# Side-chain replacements in a minibinder against a bacterial TIR domain

Target, from a bacterial TIR domain-containing protein: MLIFLSWSGHKSKAVAEALKTWLTQVIQAVEPWISSDIDKGSRWNQEVSAKLEESKFGIICLTRNNLDSKWILFEAGALSKTKNTKVCTLLLDITPSEVEQPLSEFQHTTIGKKDMLKLMHTINKSIISAGKRGLPDKVLDSTFETFWPPASFRENTR

Starting binder, 64 residues: SSFRYDATLRYDDDGNVVYADLVVTFGDREYRFEFELDPDDPFSPETAEIVFFFFYFQARRALA

The site comprised a helical face of the target (H10 to Q25), loop residues T63, N65, D93 and I111, and the C-terminal stretch from F147 onward. The binder met it with a helix, the preceding loop and the edge of a sheet. All structures and binding changes came from a computational model assessing predicted interfaces, not from measurement. Each variant was compared with the reference, the best design up to that point, and all replacements were in the binder.

## F43H, P45Y, E49Q and I50V

Loop residue F43 lay against target K11, A14 and V15. In the helix, P45 had no steady partner, E49 touched target R154, and I50 met target I111, W148 and P149. Together, the replacements were predicted to strongly disfavor binding and were dropped. No reliable pose emerged, possibly because nonpolar contact was weakened at 43 and 50.

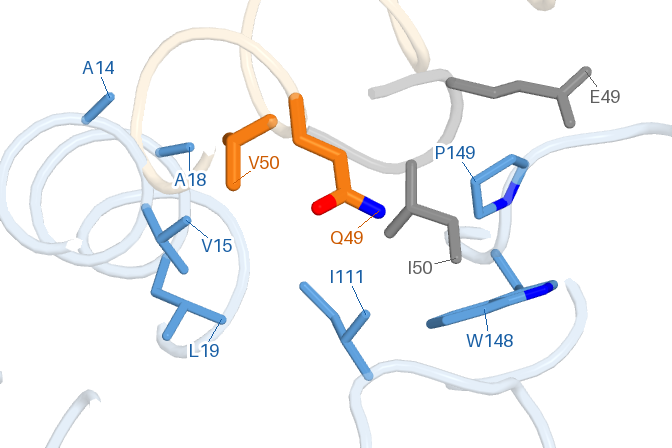
E49Q and I50V laid onto the reference pose near target I111, W148 and P149, with old side chains gray, new ones orange and target residues blue. Each close-up shows one of several predicted models, with close polar atoms joined by dashes; only those that persist from model to model count as bonds in the text.

## E49R

Helical E49, which rested against target R154, was next replaced alone. The change was classified as affinity-enhancing in the model and became the reference. Arginine hydrogen-bonded to the backbone of target P150, probably because its long donor side chain could reach a carbonyl that glutamate could not use. Binder F57 and Q58 also gained hydrogen bonds to target Q25 and T21, respectively.

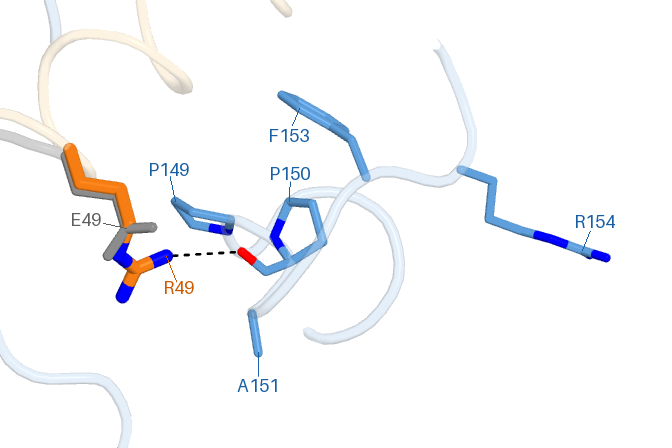
E49R beside target P150, F153 and R154.

## Q58S

Q58, late in the helix, hydrogen-bonded to target T21. Serine was judged neutral for predicted binding and was not kept. It still touched T21 without the bond, which was apparently dispensable or offset by new contacts from the binder's first strand.

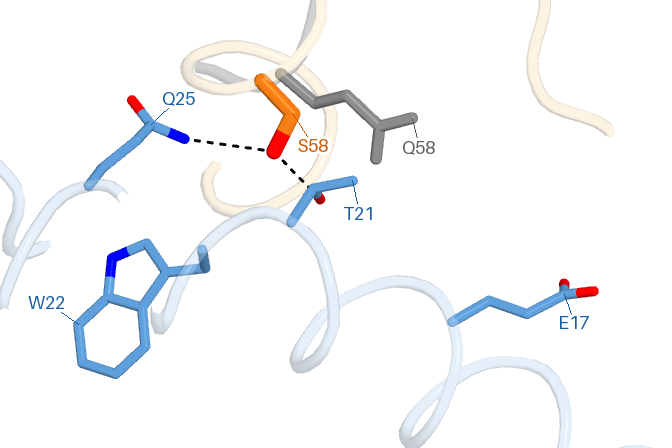
Q58S beside target T21 and Q25.

## Y5L, A7D, F53T and F57I

On the first strand, Y5 touched target F153 and T157, and A7 grazed target R158. Helical F53 covered target P149, P150 and F153, while F57 met target F147 and Q25. The set amounted to a predicted downgrade and was discarded. L5 lost T157, D7 found no steady partner, T53 lost P150 and I57 made only faint contacts. Removing several rings at once may have thinned the interface.

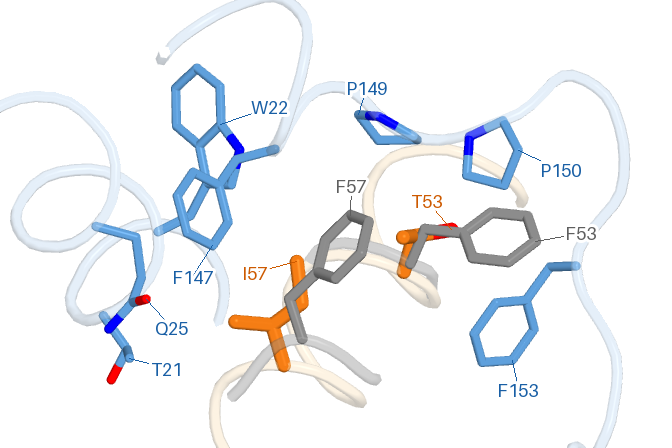
F57I and F53T near target Q25, F147, P149 and F153.

## F52L and F54M

In the helix, F52 had no steady partner, whereas F54 sat among target A18, W22, W148 and P149. The pair appeared to enhance computed affinity and joined the reference. L52 reached target F153, and M54 settled against target A18, L19 and W22. Flexible methionine may have fitted this hydrophobic pocket better than a rigid ring, although neither replacement was tested alone.

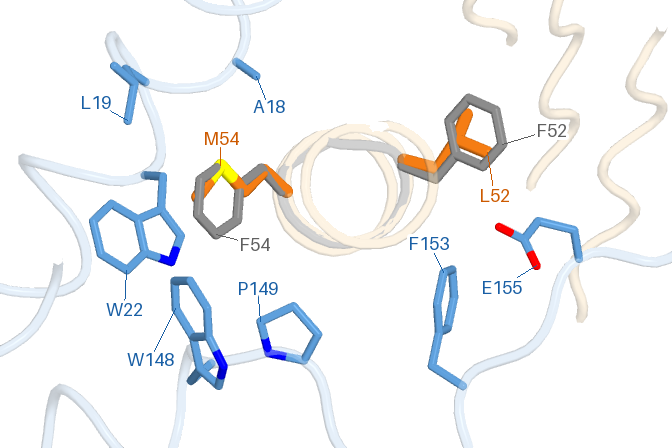
F54M and F52L near target A18, L19, W22 and F153.

## Y11M, L37F, D40E and P42G

Strand residue Y11 touched target T157, and L37, on the third strand, met target H10 and K11. In the loop, D40 hydrogen-bonded to target N65 and P42 to target K11. The variant was predicted to disfavor binding and was rejected. Most of these contacts survived, but E40 only grazed N65, and binder D41 lost its bonds to target K11 and T63. A longer acid and a flexible glycine may have unsettled the loop.

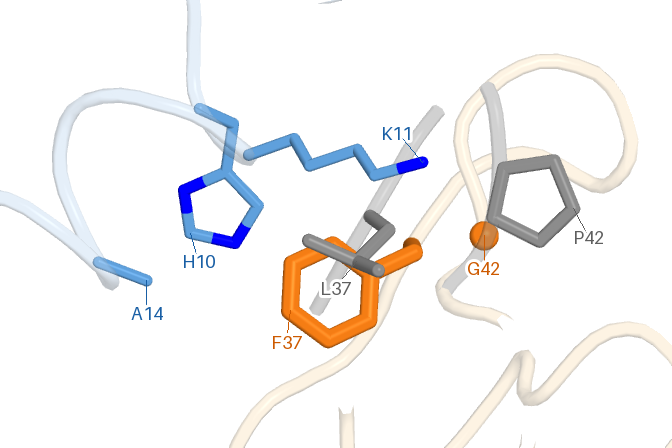
L37F and P42G beside target H10, K11 and A14.

## L9V

L9, on the first strand, lay against target E155. Valine was classed as affinity-neutral in the prediction and was not adopted. It kept that contact and added backbone hydrogen bonds to target N156 and R158, consistent with its preference for strands, yet these brought no clear gain.

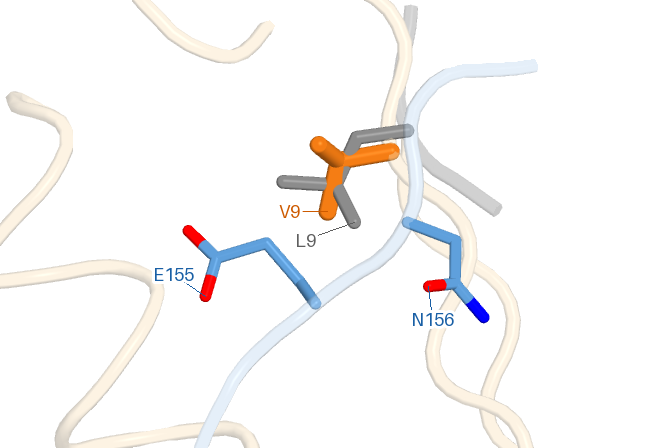
L9V beside target E155 and N156.

## F53G

Helical F53 spanned target F147 through P150, as well as F153. Removing its side chain proved neutral for modelled binding, and the reference stood. Glycine only brushed P149 and F153, so the ring apparently contributed less than its extensive contacts suggested.

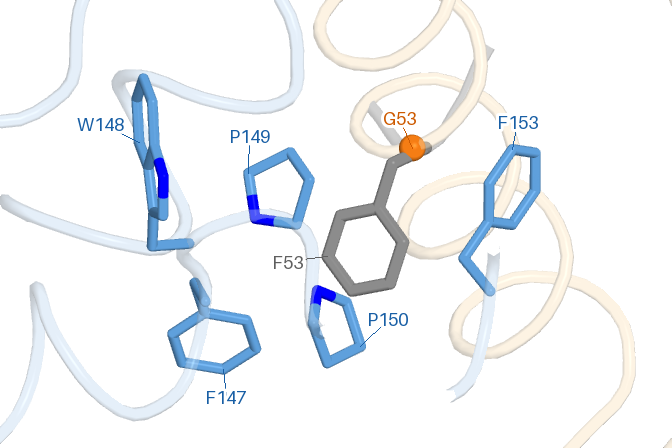
F53G opposite target F147, W148, P149, P150 and F153.

## L9Q and Y56G

Strand residue L9 touched target E155, and helical Y56 touched target F153. The pair represented a large predicted downgrade and was abandoned. The model could not place the binder with confidence. Glycine may have loosened the helix while uncovering F153, but its effect could not be separated from that of glutamine.

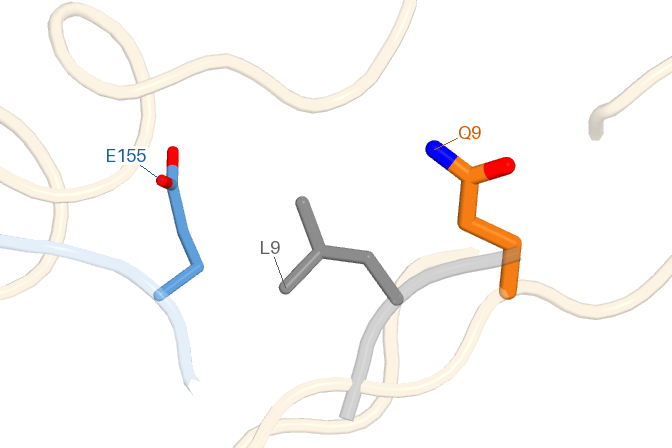
L9Q laid onto the reference pose beside target E155.

## F53A

F53, lying across target F147 through P150 and F153, was next reduced to alanine. This seemed to leave predicted affinity intact and was not retained. A53 still touched P149 and F153, and binder M54 gained target W148, perhaps compensating for the ring.

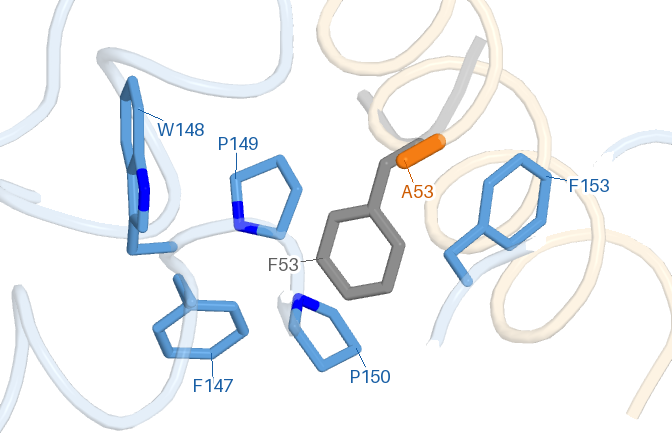
F53A opposite target W148, P149 and F153.

## S44N, P45T, L52R and F55L

Loop residue S44 hydrogen-bonded to target D93. In the helix, P45 grazed target E155, L52 met target F153, and F55 covered target E17 and A18. The combination was predicted to disfavor binding severely and was set aside. No dependable pose remained; disturbing the D93 bonds and putting a charge against F153 were both plausible causes.

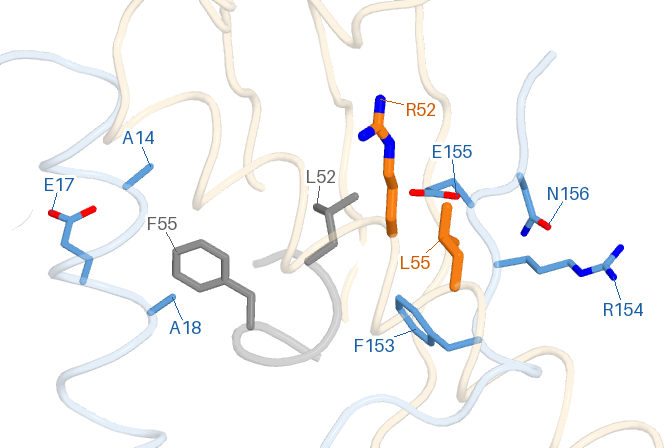
F55L and L52R laid onto the reference pose near target E17, A18 and F153.

## L9E, D38L, M54V and F55Y

Strand residue L9 touched target E155, and loop residue D38 brushed target H10. Helical M54 and F55 together covered target E17, A18, L19 and W22. The variant was classified as strongly affinity-reducing in the model and was dropped. Its placement was uncertain, but E9 may have repelled E155, and short, branched valine may have underfilled the pocket.

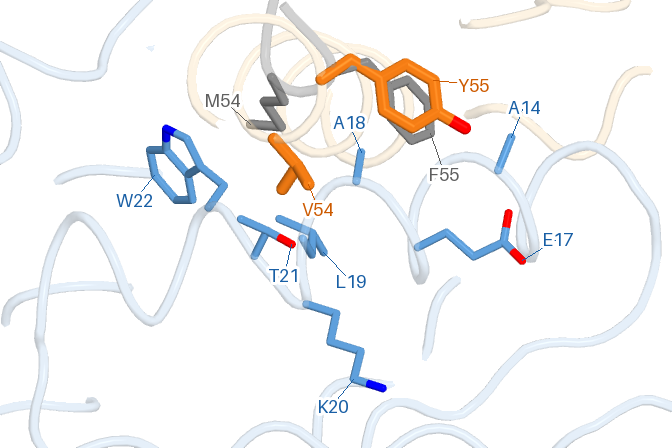
M54V and F55Y laid onto the reference pose near target E17, A18, L19 and W22.

## A7G and L37I

On the sheet, A7 touched target E155 and paired with the backbone of target N156, while L37 met target H10 and K11. The pair was judged a loss for predicted binding and was not kept. G7 retained only the backbone pairing, I37 had no steady contact, and binder F43 slipped off target A14 and V15. Side-chain shape thus seemed to matter at one or both positions.

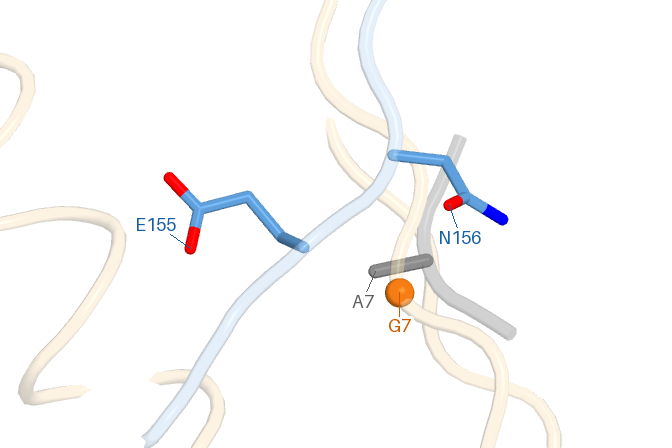
A7G beside target E155 and N156.

## L9S and R49E

Strand residue L9 touched target E155, while helical R49 bonded to the backbone of target P150 and lay against target F153. The result was a steep predicted downgrade and was discarded. The pose shifted, leaving S9 without a steady partner and E49 only grazing target T157. This agreed with the earlier benefit of arginine, although serine may have contributed.

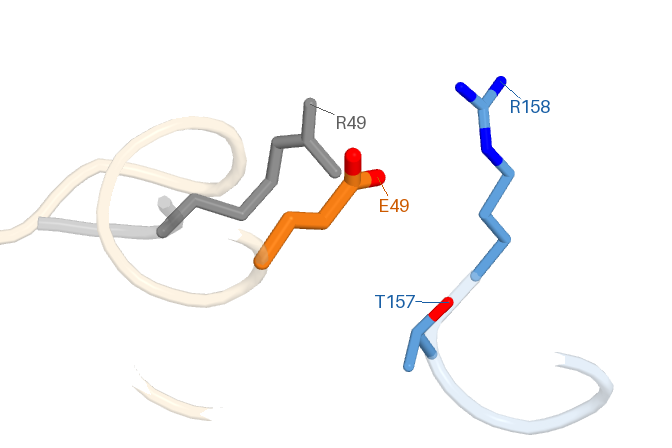
R49E near target T157 and R158, with the reference binder laid onto the new pose.

## A7N, F43D, S44G and F53L

Strand residue A7 paired with target N156. In the loop, F43 covered target K11, A14 and V15, and S44 bonded to target D93; helical F53 spanned target F147 through P150 and F153. The set appeared to diminish computed affinity sharply and was rejected. No trustworthy pose was found. Since position 53 had tolerated truncation, the charge at 43 and the lost hydroxyl at 44 were likelier causes.

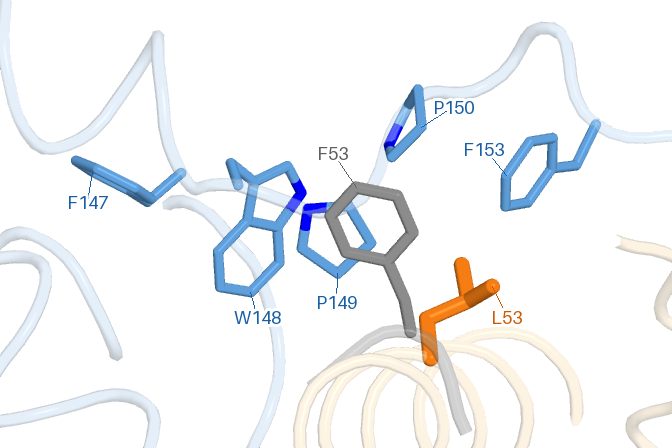
F53L near target F147, P149 and F153.

## A7V and F53G

Strand residue A7 met target E155 and N156, and helical F53 covered the target's stretch around P149. The pair had a neutral predicted influence on binding and was not carried forward. V7 kept the backbone pairing and touched target F153, while G53 made little contact, again suggesting that the ring was expendable.

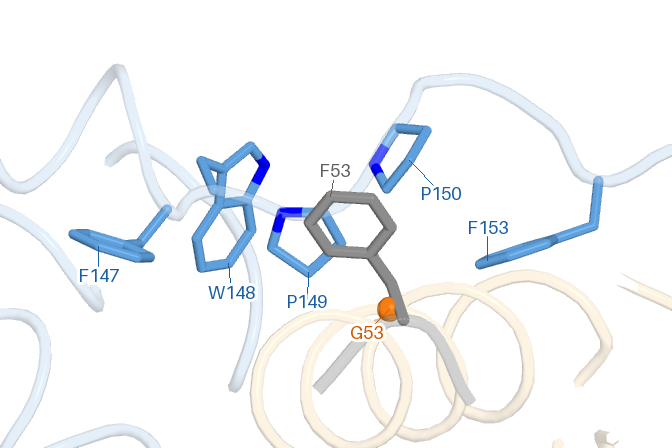
F53G opposite target P149, P150 and F153.

## D41Y

Loop residue D41 formed a salt bridge with target K11, hydrogen-bonded to target T63 and touched target N65. Tyrosine was classified as strongly affinity-reducing in the model and was not kept. This single replacement left no credible pose, probably because a bulky, uncharged ring could not stand in for a compact carboxylate.

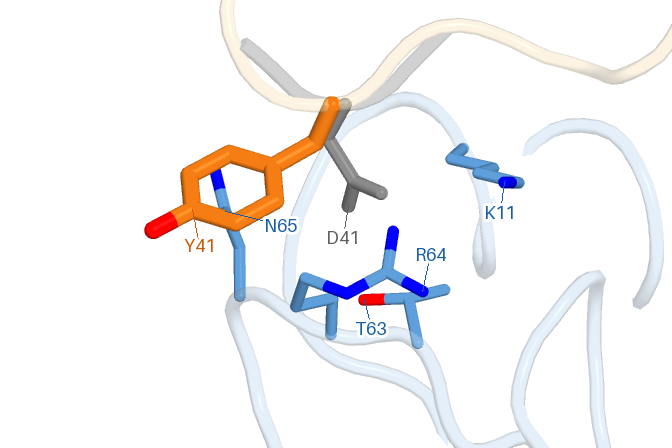
D41Y laid onto the reference pose among target K11, T63, R64 and N65.

## L9V, Y11R, F57H and Q58T

On the first strand, L9 touched target E155 and Y11 touched target T157. In the helix, F57 met target F147, and Q58 bonded to target T21. The set was judged a gain for predicted binding and became the reference. V9 paired with the backbone of target N156 and R158, while R11 formed a salt bridge with E155 and a hydrogen bond to T157. H57 kept F147 and added a backbone hydrogen bond with target Q25; T58 simply touched T21. Because L9V alone had been neutral, the new charge pair was a plausible, though unisolated, source of the gain.

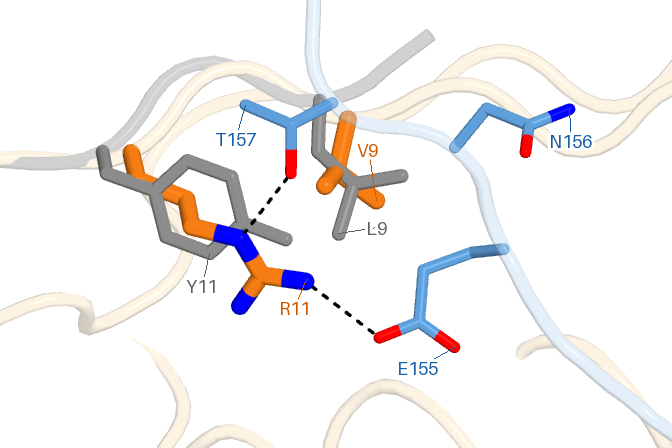
L9V and Y11R beside target E155, N156 and T157.

## The combined replacements

The best design carried L9V, Y11R, E49R, F52L, F54M, F57H and Q58T. Its interface was confidently modelled, and its predicted binding was far better than at the start.

Final binder: SSFRYDATVRRDDDGNVVYADLVVTFGDREYRFEFELDPDDPFSPETARIVLFMFYHTARRALA

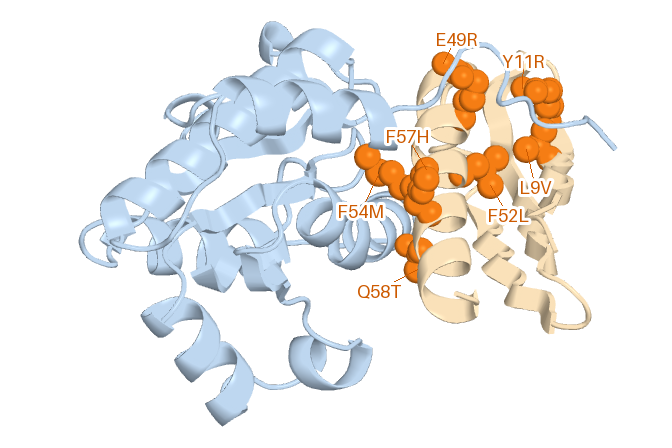
The final complex, with the target pale blue, the binder pale orange and side chains that differ from the start as orange spheres.

The predictions favored a small acid at binder position 41, facing target K11 and T63, and arginine at 49, reaching the backbone of target P150; single replacements supported both. Evidence from combined replacements pointed to hydrophobic L37, F43, I50, M54 and F55 against the target's helical face and the patch around I111 and W148. It also pointed to L52 and Y56 against target F153, a hydroxyl at 44 for target D93, and a first strand pairing with the target's tail, with valine at 9 and arginine at 11 near target E155.

Binder positions 53 and 58 tolerated small side chains. The model disfavored an aromatic ring at 41 and, less certainly, polar residues at 9 or 43, an acid at 49, and glycine at 7, 42, 44 or 56.